Mutating a helical minibinder against a Parabasalia small GTP-binding protein

The site on this target, a putative small GTP-binding protein from Parabasalia, mixes aromatic and aliphatic side chains with charged ones across helices, strands and loops. The chemical problem is to cover its nonpolar surface while leaving the nearby charges with either water or a polar partner. The starting design is a 64-residue helical minibinder.

Target sequence: MTESAITVKIALIGSSMVGKTTLMVKYCKGTFSEDYIATLGVQFLERQITVKNTPVNIVIWDIGGQKSFMDMLPVCCDGAHVLIFMFDLSNITSLTALRDWYKSAYDCNPSARVFLVGNKFDLYFEQTEEEKIAITNKAKKFAQAIGAPLMYCSNTHSINVKKLFQLIIAQVFGLDPRIEQCSDPNEPIVIY

Starting binder sequence: GLTPEEETRRLGQLFIALTVPMSKLTGISVRELAEKYIKKGNFSDEKIAEIYKALEAYEREQAQ

In the starting model, binder helix 1 lies across target residues including F44, W61, F69, M72 and V75, while helix 2 reaches target D78 and helix 3 reaches target D71. All structures are computed, as is every verdict on whether a mutation strengthens, weakens or maintains binding; none is measured. Each candidate is compared with the parent sequence, meaning the best design at that point.

1. L18V, in binder helix 1, is predicted to bind more weakly than the starting design. The leucine sits among target V42, F44, I63, M72 and V75, bridging strand and helix surfaces. The valine candidate cannot be placed reliably on the target, so its contacts are unknown. Valine is shorter and less suited to a helix, and either property could contribute to the loss. The parent sequence is unchanged.

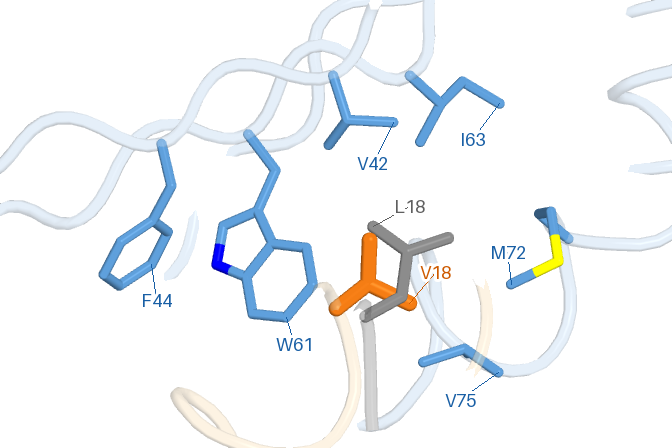
Binder mutation L18V, with the old side chain in gray, the new one in orange, and target V42, F44, W61, I63, M72 and V75 in blue. Throughout, dashed lines are the polar contacts of just the one model drawn; the text follows the consensus of the predictions, so the two can differ.

2. M22Q, further along helix 1, comes out ahead in the prediction. Methionine rests against target W61 and D78 without hydrogen bonding. Glutamine keeps the W61 contact and forms hydrogen bonds to target K9 and the backbone of D78. Its amide can both donate and accept, which probably suits this boundary between an aromatic ring and polar groups. M22Q is carried forward into the parent sequence.

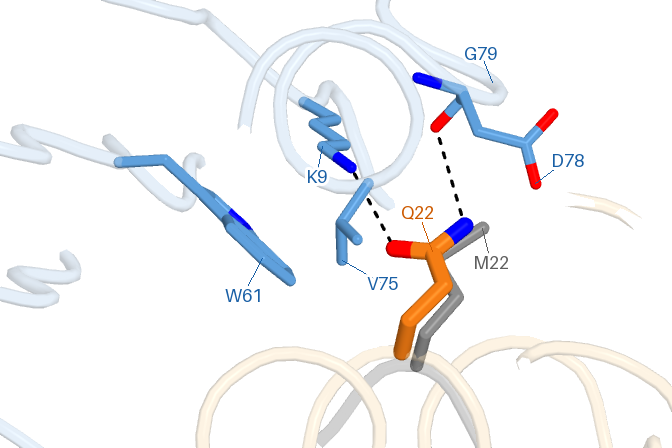
Binder mutation M22Q with target K9, W61, V75, D78 and G79.

3. For Y37I, in binder helix 2, the predicted effect is negative. Tyrosine lies against target P74, V75 and D78 and forms a hydrogen bond to D78. Isoleucine touches the same residues but cannot make that bond, while binder Q22 gains one to D78. The cost could come from the missing hydroxyl or from replacing a flat ring with a side chain branched next to the backbone; this candidate does not separate the two. Y37 stays.

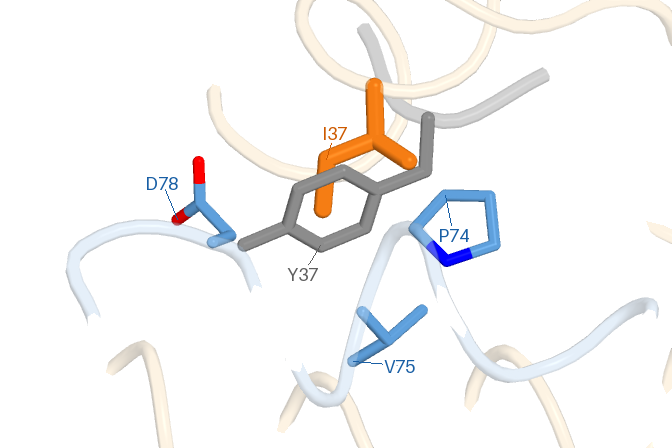
Binder mutation Y37I with target P74, V75 and D78.

4. F15D, in helix 1, gives a large predicted loss. The phenyl ring covers target M72 and V75, and with aspartate in its place the model finds no dependable binding arrangement. A likely reason is that a short carboxylate supplies little nonpolar surface and is costly to strip of water beside methionine and valine. The mutation is dropped.

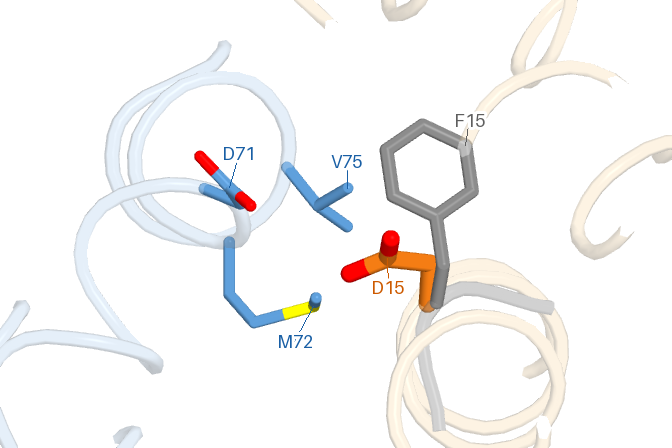
Binder mutation F15D, superimposed on the pose of the parent sequence, with target D71, M72 and V75.

5. Y37W, in helix 2, is predicted to bind far more weakly. The tyrosine contacts with target P74, V75 and D78 have no trustworthy counterpart to compare with, because the placement of this candidate is uncertain. Aromatic character alone appears insufficient here, and the larger indole may not fit the space that tyrosine occupies. The parent sequence keeps Y37.

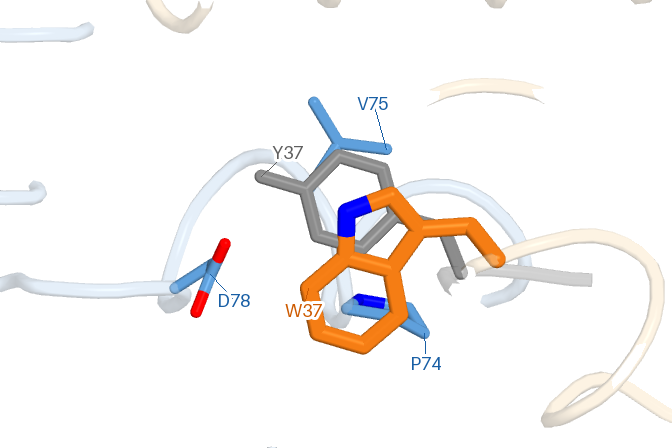
Binder mutation Y37W with target P74, V75 and D78.

6. F15Q, in helix 1, comes out far behind in the prediction. Where phenylalanine sits firmly against target M72 and V75, glutamine only grazes them and D71. Binder L18 also loses its contact with target F44. Since glutamine is neutral, charge alone is unlikely to explain the aspartate result. Both mutations instead point to a need for nonpolar bulk, and F15 is retained.

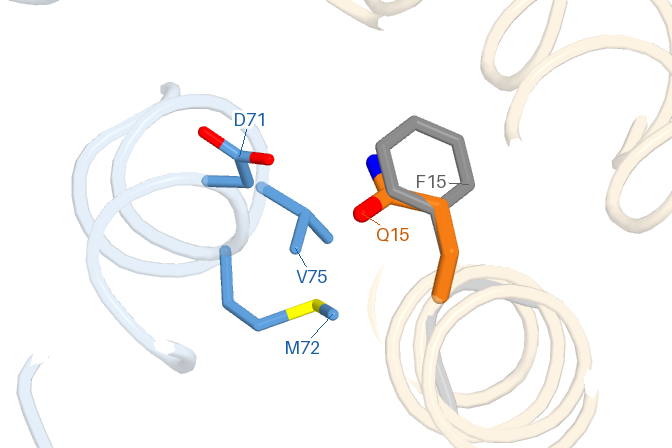
Binder mutation F15Q with target D71, M72 and V75.

7. P21V, in helix 1, gives a large predicted gain. In the model of the parent sequence, proline contacts target F32, F44 and W61. Valine keeps F44 and W61, and binder L11 picks up target S68. These small shifts do not account for the size of the gain. Proline lacks the backbone NH needed for helical hydrogen bonding, so valine may allow a more regular helix while still offering a nonpolar surface to the target's rings. P21V joins M22Q in the parent sequence.

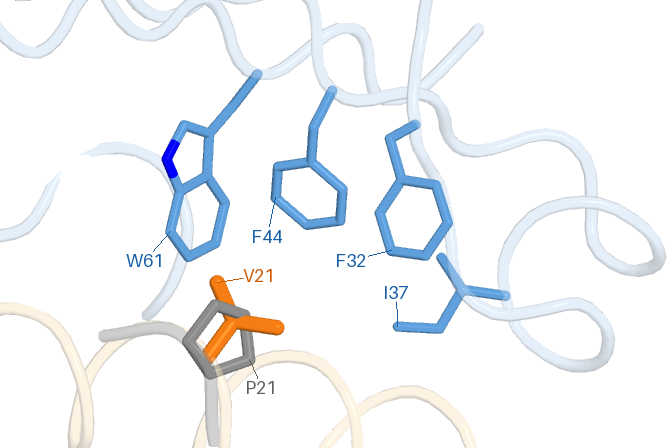
Binder mutation P21V with target F32, I37, F44 and W61.

8. L11K, earlier in helix 1, leaves predicted binding about the same. Leucine touches target S68, F69 and M72, whereas lysine keeps only M72. Its methylene chain may substitute for part of the leucine while its charged tip stays in water. The S68 and F69 contacts seem dispensable at this position, but with no gain the parent sequence keeps L11.

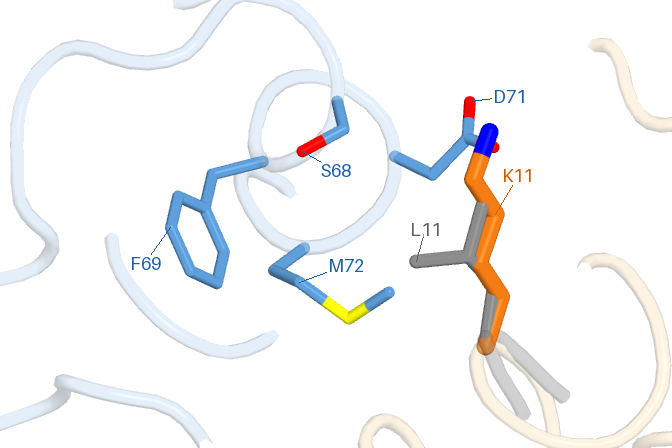
Binder mutation L11K with target S68, F69, D71 and M72.

9. With L18F, in helix 1, the predicted effect is negative. Leucine now contacts target V42, F44, W61, M72 and V75; phenylalanine gives up F44 and adds I63 and C76. Other binder residues shift too: L11 trades target S68 and F69 for D71, L14 loses target V42, and V21 and K24 gain packing against target I37 and E34, respectively. This suggests that the ring is accommodated by repositioning the helix, and that the new contacts do not repay the disturbance. L18 stays.

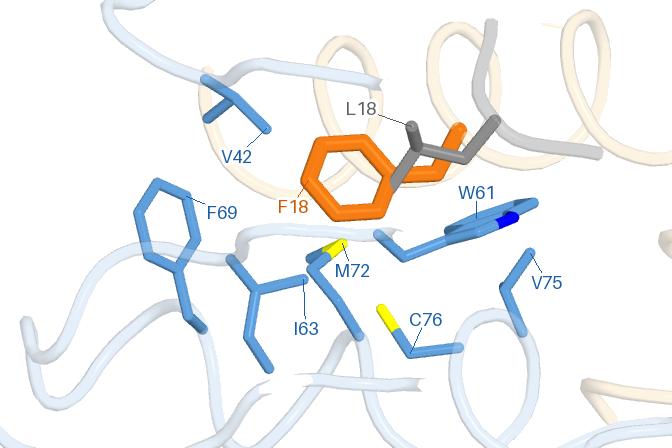
Binder mutation L18F with target V42, W61, I63, F69, M72, V75 and C76.

10. F15Y, in helix 1, is predicted to bind far more weakly. Tyrosine preserves the phenylalanine's contact with target M72 but loses V75, and binder L11 comes away from target S68. The only chemical addition is a hydroxyl, which may crowd the site or be buried without a partner. Read alongside aspartate and glutamine, this suggests that the position tolerates polar groups poorly even when the ring is kept. The candidate is set aside.

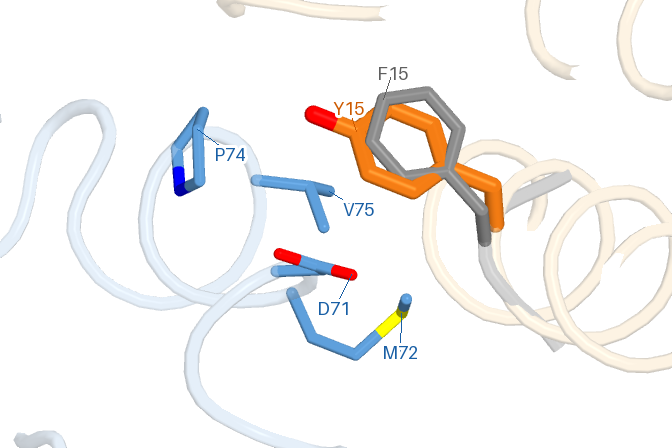
Binder mutation F15Y with target D71, M72, P74 and V75.

11. L25K, toward the end of helix 1, comes out roughly level in the prediction. Leucine leans on target W61, while lysine merely brushes target V59. Binder L18, V21 and Q22 also contact W61, which may explain why this contact can be spared. The mutation is not carried forward.

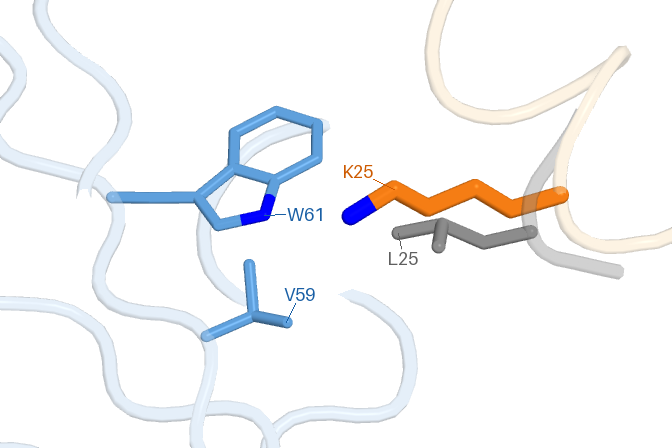
Binder mutation L25K with target V59 and W61.

12. L18V, now in a helix 1 that carries V21 and Q22, gives a predicted loss. Valine holds on to target F44, W61 and V75 but no longer reaches V42 or M72, and binder L11 also loses target M72. The shorter side chain probably underfills the hydrophobic patch, consistent with candidate 1. With phenylalanine also behind, leucine looks the best matched in size and shape of those tried, and it remains.

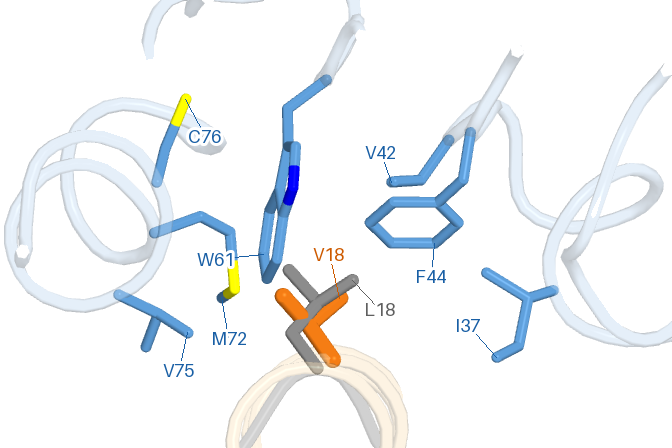
Binder mutation L18V with target I37, V42, F44, W61, M72, V75 and C76.

13. For Y37L, in helix 2, the predicted effect is about neutral. Leucine maintains contact with target P74, V75 and D78 without the tyrosine's hydrogen bond, and binder Q22 gains a bond to D78. Binder L11 exchanges target S68 and F69 for D71. Isoleucine shows the same local contacts yet falls behind, so the missing hydroxyl alone cannot explain that loss. Leucine's shape or greater helix preference may matter, although the two candidates come from different parent sequences. Y37 is kept.

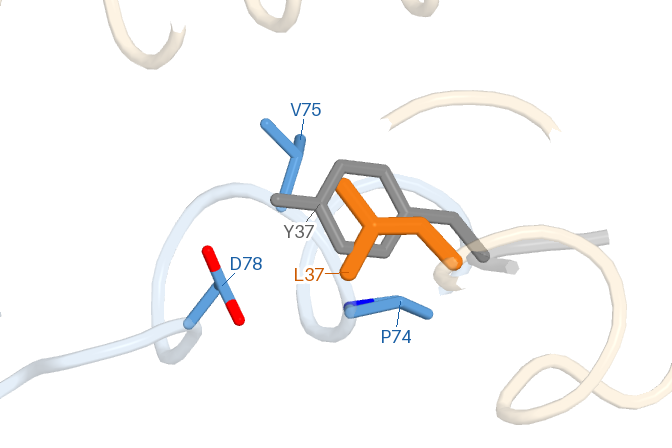
Binder mutation Y37L with target P74, V75 and D78.

14. K40M, in helix 2, is predicted to bind about as tightly as the parent sequence. Lysine donates a hydrogen bond to the backbone of target C108, whereas methionine settles against P74 and C108. Binder L11 loses target S68. A polar interaction appears to be traded for nonpolar contact of similar worth, and K40 stays.

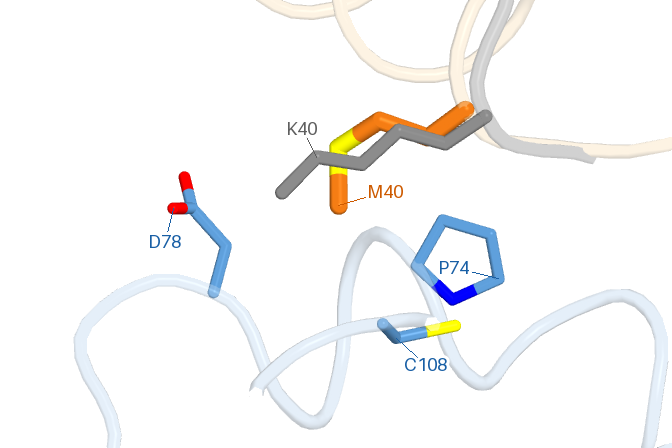
Binder mutation K40M with target P74, D78 and C108.

15. L11Y, in helix 1, comes out far behind in the prediction. Tyrosine keeps the leucine's contacts with target F69 and M72, loses S68, and both touches and hydrogen bonds to D71. Meanwhile binder F15, one turn away, loses target M72. Because flexible lysine is tolerated here, the likely problem is the rigid ring disturbing its sensitive neighbor, at a cost the new hydrogen bond does not offset. The mutation is dropped.

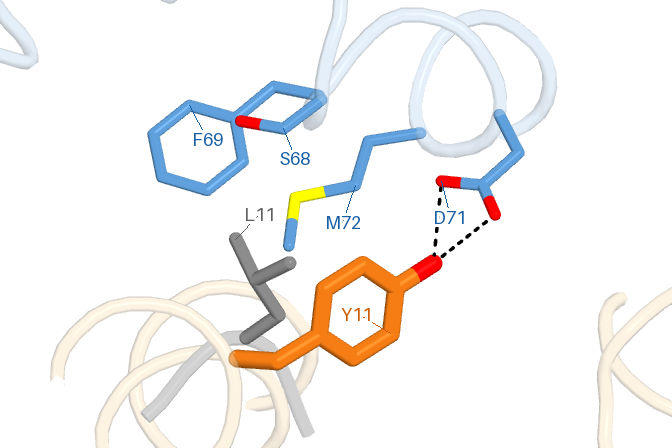
Binder mutation L11Y with target S68, F69, D71 and M72.

The best design overall is candidate 7, which carries P21V and M22Q. It is predicted to bind far more tightly than the starting design, and its interface is modelled with confidence.

Final binder sequence: GLTPEEETRRLGQLFIALTVVQSKLTGISVRELAEKYIKKGNFSDEKIAEIYKALEAYEREQAQ

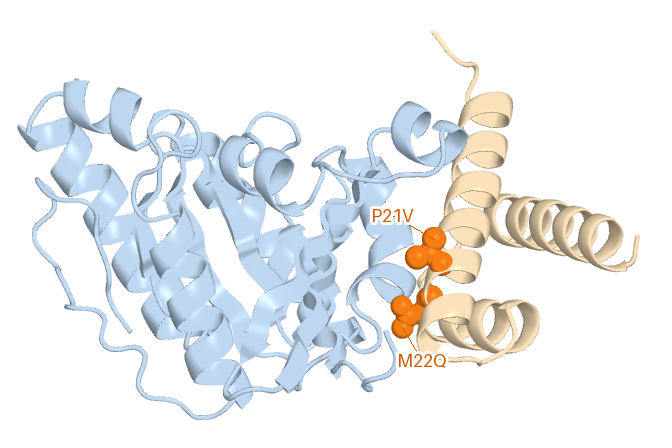
The whole final complex, with the target in pale blue, the binder in pale orange, and the mutated binder side chains V21 and Q22 as orange spheres.

For this target, the predictions favor a closely fitted nonpolar face on binder helix 1. Its key residues are phenylalanine at 15, over target M72 and V75, and leucine at 18, spanning target V42, F44, W61, M72 and V75. Valine is strongly preferred to proline at 21, beside target F44 and W61, and glutamine to methionine at 22, where an amide can reach target K9 and the D78 backbone. Binder L14, A17 and F43 add packing, and K24, K36 and K47 form salt bridges with target E34, D78 and D71, respectively, though no mutation tests their worth.

The predictions leave room for lysine at binder position 11 or 25, leucine at 37 and methionine at 40, each tried singly. They argue against polar or charged groups at 15, valine or phenylalanine at 18, isoleucine or tryptophan at 37, and tyrosine at 11. Above all, they favor keeping the fit around binder F15 and L18 over adding contacts that disturb it.